A valine near the C-terminus of the target, the glycerol operon regulatory protein, offered a hydrophobic foothold in a largely helical site rich in charged side chains. The binder was a 63-residue minibinder with two helices. All structures and binding changes described here were computed, and none was measured in the laboratory.

Target sequence: MARTGRPAVRQVESVQRAISVLDVLAEAGADLGTSEIARRTGVNVSTVSRLLATLVQGGLLQYVPATGRYRMGVRILQLASAARESLDLRDLARPHLEDLAAGTGETATLSMPGEHHVSTVDVVTSDASVRSVAAIGFTSAPHATAVGKVYLAWGGTRPDGDPVAFTEHTITDPALLEQELRRITEQGWAEAVREREPELSAIAVPVLDSAGRLAAVLGVQGPSTRFTSEAMRAAVRLLRERAGLIGSVV

Starting binder sequence: MSREEAEEAFWRAWAAAFREKYFSLKRRLEERGVSPERARRILRRFLQREYGRFREFKERLFG

Each candidate carried mutations in the binder and was compared with the parent sequence, the best design up to that point.

Predicted affinity following Glu4Leu, Glu8Pro and Phe54Asp decreased sharply, and the candidate was set aside. In the parent, Glu4 and Glu8 of helix 1 formed salt bridges with target Arg237 and Arg240, while Phe54 of helix 2 lay against target Glu241 and Leu245. No reliable complex emerged. Lost charge pairs, a helix-breaking proline or a carboxylate beside Glu241 could each have been responsible.

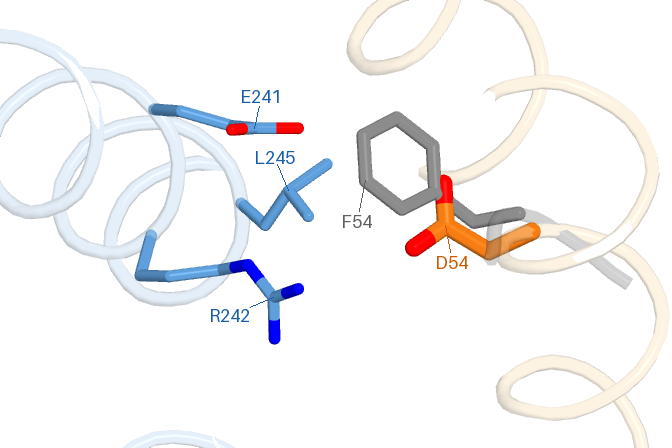
Phe54Asp is overlaid on the parent pose, with the old side chain gray, the new one orange, and target Glu241, Arg242 and Leu245 blue. In every panel, a dashed line is a polar contact in that particular model; a bond that most other predictions lack is treated as absent in the text.

For Arg55Lys, predicted binding was much higher, and this became the parent sequence. On helix 2, Arg55 had paired with target Asp99 but also sat near the positive target Arg242. Lysine kept the salt bridge without that close approach, which probably eased repulsion. Binder Arg40 also gained contact with target Leu87.

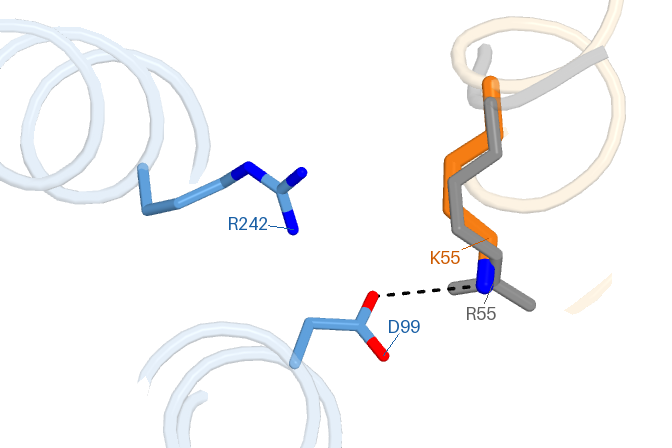
Arg55Lys is shown with target Asp99 and Arg242.

In simulations of the complex, the candidate combining Arg12Gln, Phe54Arg and Lys58His was predicted to bind far less favorably than the parent and was dropped. It could not be placed with confidence. Removing Arg12 from beside target Arg240 should have reduced repulsion, but Lys58 had supplied a salt bridge to target Glu241, and Phe54 a nonpolar partner for target Leu245. Their effects could not be separated.

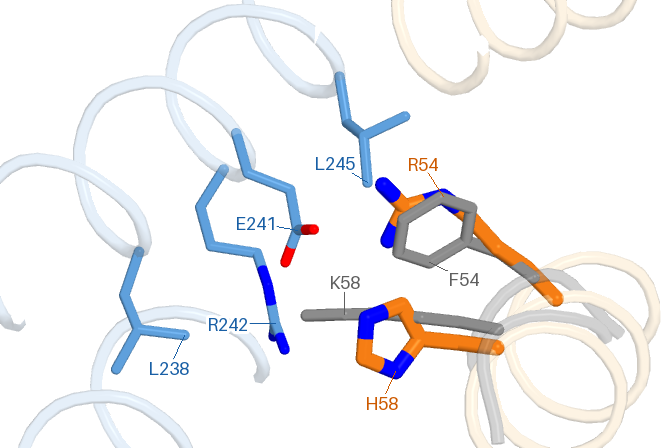
Phe54Arg and Lys58His are overlaid on the parent pose near target Leu238, Glu241, Arg242 and Leu245.

When Trp14Val was assessed, the binder was predicted to underperform the parent badly, so tryptophan stayed. Trp14 of helix 1 only grazed target Leu245, which hardly explained the loss of a credible complex. Small, β-branched valine may have weakened the helix or the binder's own packing.

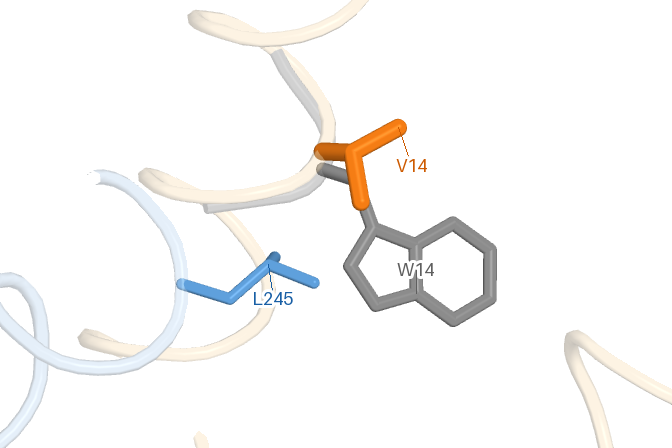
Trp14Val is overlaid on the parent pose beside target Leu245.

Modelled affinity following Phe18Leu decreased greatly, and the parent was retained. Phe18 of helix 1 had rested on target Val249, and the candidate had no dependable binding mode. In these surroundings, leucine may have been too small to replace the ring.

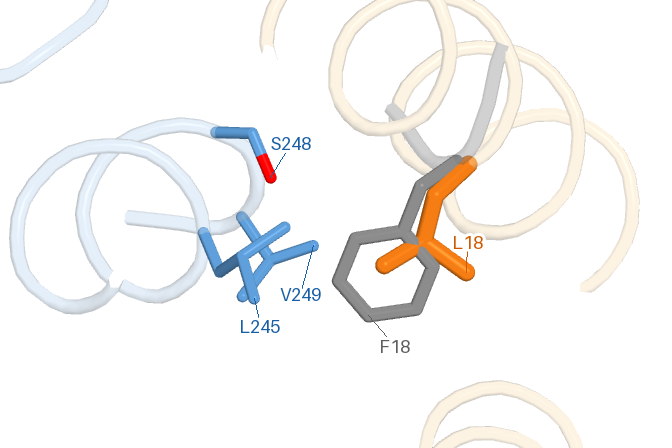
Phe18Leu is overlaid on the parent pose near target Leu245, Ser248 and Val249.

For Arg44Ser, computed binding was much lower, and the mutation was rejected. Arg44 of helix 2 had formed a salt bridge with target Asp91. Short, neutral serine could not supply that charge pair, a plausible reason why the binder's placement became uncertain.

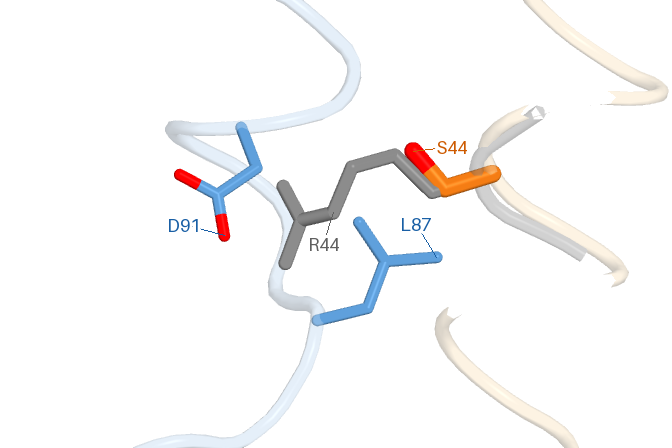
Arg44Ser is overlaid on the parent pose near target Leu87 and Asp91.

In simulations, the Phe57Glu candidate was predicted to bind more favorably than the parent and replaced it. Neither side chain at this helix 2 position made lasting contact with the target, so direct interactions did not explain the gain. Elsewhere, binder Arg44 settled against target Asp91, while binder Arg40 left target Leu87.

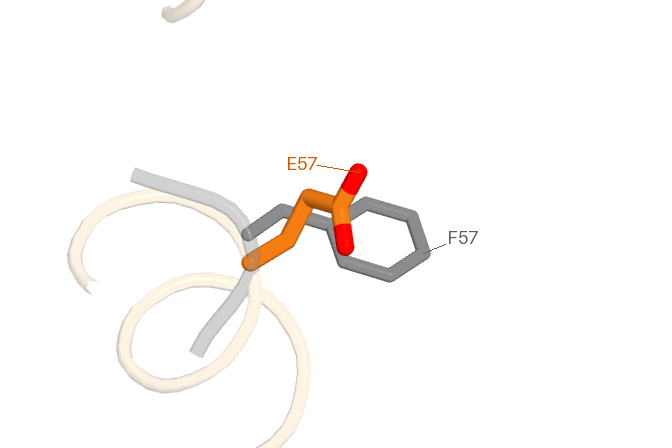
Phe57Glu is shown with no target residue close enough to draw.

On assessment of Arg19Ala, the binder fell far short of the parent in predicted binding, and arginine was kept. From helix 1, Arg19 had hydrogen-bonded to target Ser210 and the backbone of target Ser248, also leaning against the latter. Alanine has neither the reach nor the side-chain donors for this, and no trustworthy complex formed.

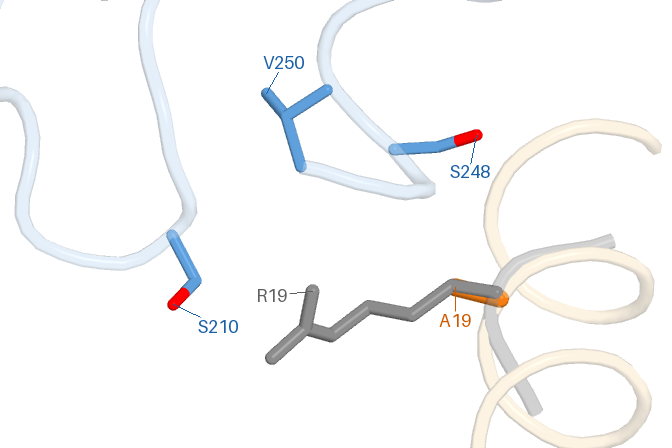
Arg19Ala is overlaid on the parent pose near target Ser210, Ser248 and Val250.

Expected affinity following Ala15Gln decreased steeply, leaving the parent in place. Ala15 of helix 1 lightly brushed target Gly244, Leu245 and Ser248. The candidate's docking was unreliable, perhaps because the gap between the helices admitted a methyl group but not glutamine.

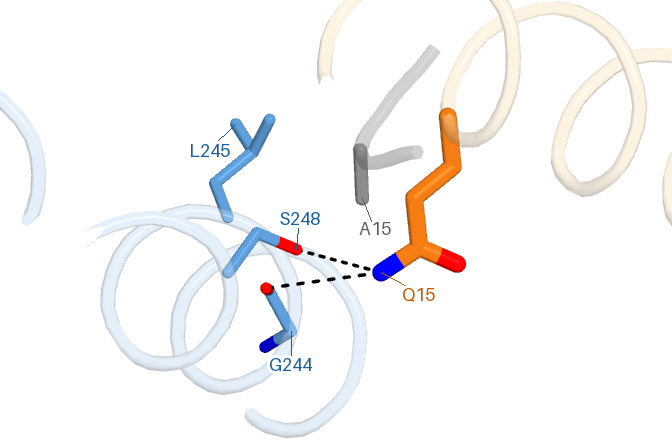
Ala15Gln is shown with target Gly244, Leu245 and Ser248.

For Glu4Ala, Arg12Lys and Arg19Met together, predicted binding was far lower, and none was carried forward. No convincing complex was obtained. Alanine removed the charge that paired with target Arg237, lysine preserved the positive charge that had been near target Arg240, and methionine lacked the hydrogen-bond donors of Arg19. Given Arg19Ala, that last change may have sufficed, although it was not isolated.

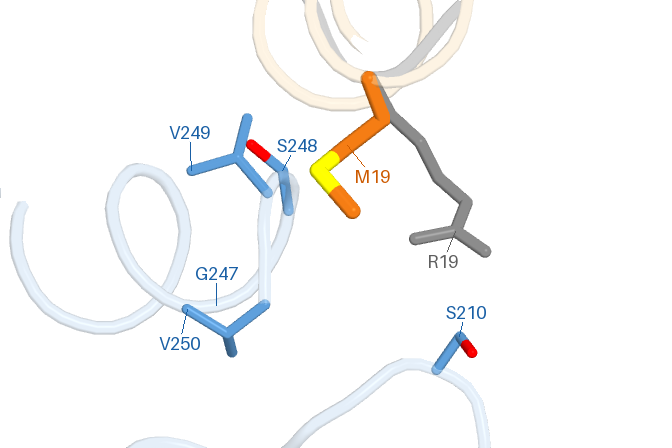
Arg19Met is overlaid on the parent pose near target Ser210, Gly247, Ser248, Val249 and Val250.

The simulated Trp11Ile candidate was expected to bind much less favorably than the parent and was discarded. Trp11 of helix 1 had spread across target Arg240, Glu241 and Gly244, whereas the candidate found no assured position. Glycine leaves a shallow hollow on a helix, which a broad indole presumably covered better than compact isoleucine.

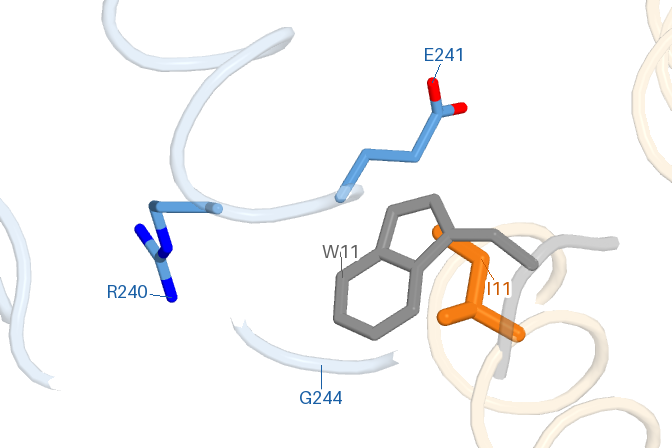
Trp11Ile is shown with target Arg240, Glu241 and Gly244.

When Trp14Tyr, Phe18Leu and Glu56Arg were assessed together, the binder was predicted to outperform the parent, and all were carried forward. Tyr14 still skimmed target Leu245, Leu18 took over the contact with target Val249, and position 56 of helix 2 remained without a steady target partner. Binder Glu37 gained a salt bridge to target Arg84, and binder Lys58 was no longer close to target Arg242. Binder Arg44 and Tyr51 lost their packing against target Asp91 and Pro95, respectively.

Because Phe18Leu alone had fared so poorly, its effect apparently depended on the surrounding sequence, perhaps on residue 14 one helical turn away. No single mutation could be credited with the gain.

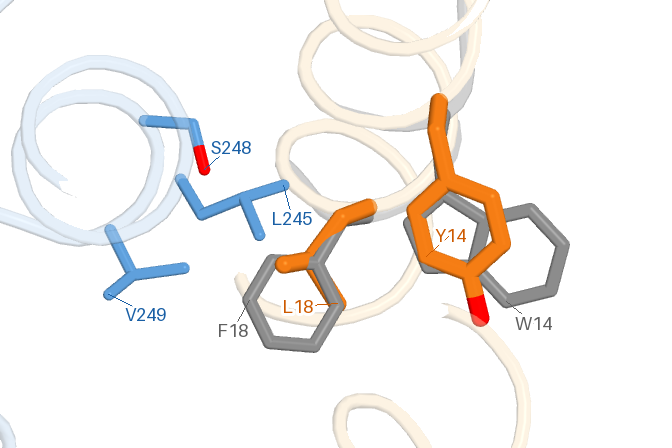
Phe18Leu and Trp14Tyr are shown with target Leu245, Ser248 and Val249.

Predicted affinity following Glu4Asp was roughly maintained, and the parent stood. The shorter aspartate kept the salt bridge to target Arg237 but no longer lay along it, suggesting that this packing mattered little. The bridge from binder Glu37 to target Arg84 also disappeared.

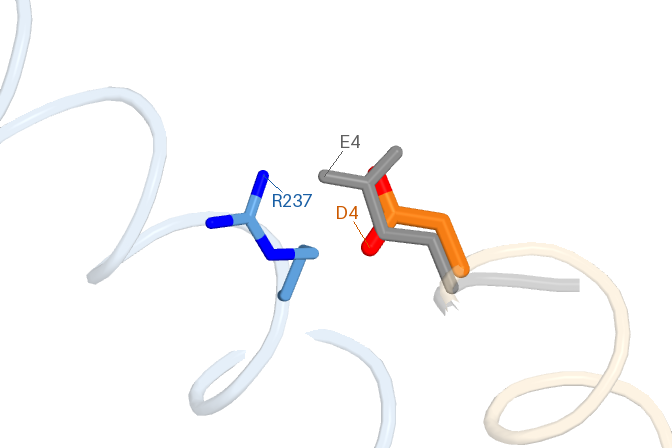
Glu4Asp is shown with target Arg237.

For Tyr22Met, modelled binding was lower, so tyrosine remained in helix 1. Methionine touched target Val249 as tyrosine had, but neighboring binder Phe23 lost its contact with that valine, and binder Glu37 and Arg40 disengaged from target Arg84. Binder Ala15 gained packing against target Leu245. The ring may have helped set how the whole binder sat.

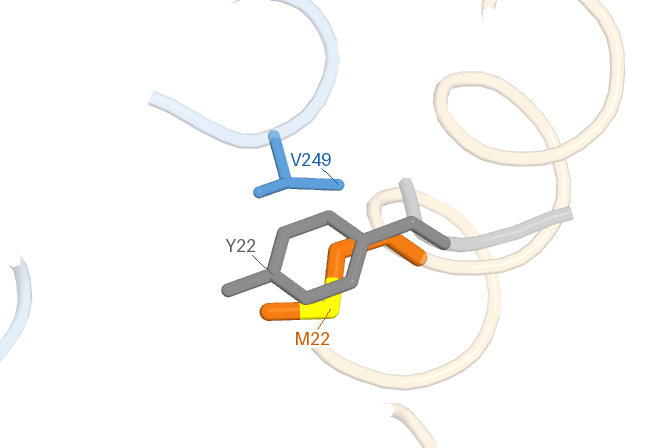
Tyr22Met is shown with target Val249.

In simulations, the Arg19Glu candidate was predicted to bind far less favorably than the parent and was not kept. Its position on the target was unresolved. A carboxylate cannot donate hydrogen bonds to target Ser210 and the Ser248 backbone as arginine could, a shortcoming shared with alanine and methionine and the likely common cause.

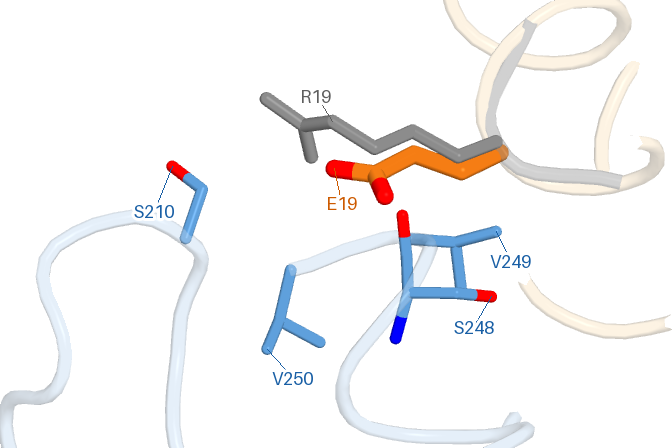
Arg19Glu is overlaid on the parent pose near target Ser210, Ser248, Val249 and Val250.

The best design overall carried Trp14Tyr, Phe18Leu, Arg55Lys, Glu56Arg and Phe57Glu. It had a confidently modelled interface and was predicted to bind far better than the starting binder.

Final binder sequence: MSREEAEEAFWRAYAAALREKYFSLKRRLEERGVSPERARRILRRFLQREYGRFKREKERLFG

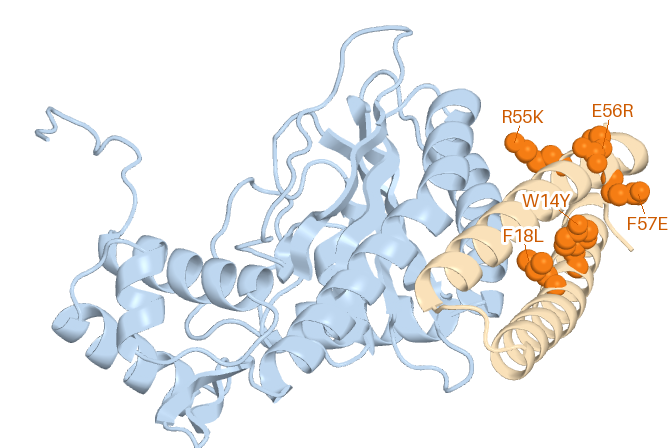
The final complex is shown with the target pale blue, the binder pale orange and the side chains that differ from the start as orange spheres.

The predictions favored a binder with a nonpolar center: broad Trp11 over target Gly244, small Ala15 beside it, Phe54 against target Leu245, and Leu18, Tyr22 and Phe23 around target Val249. Position 14 was aromatic in every favored design, and leucine at 18 succeeded only alongside other changes. Around this center, they favored Arg19 as a hydrogen-bond donor to target Ser210 and Ser248, Arg44 opposite target Asp91, and lysine over arginine at 55, where target Asp99 lay near Arg242. Either acid at position 4 paired with target Arg237. Binder Glu8 and Lys58 bridged to target Arg240 and Glu241, although, like Phe54, they were never varied alone.

The predictions disfavored bulk at binder position 15, replacing the rings at 11, 14 or 22 with the aliphatic side chains tried, and giving up the arginines at 19 or 44. On the weaker evidence of combined mutations, charge at 54 and proline within helix 1 were also best avoided.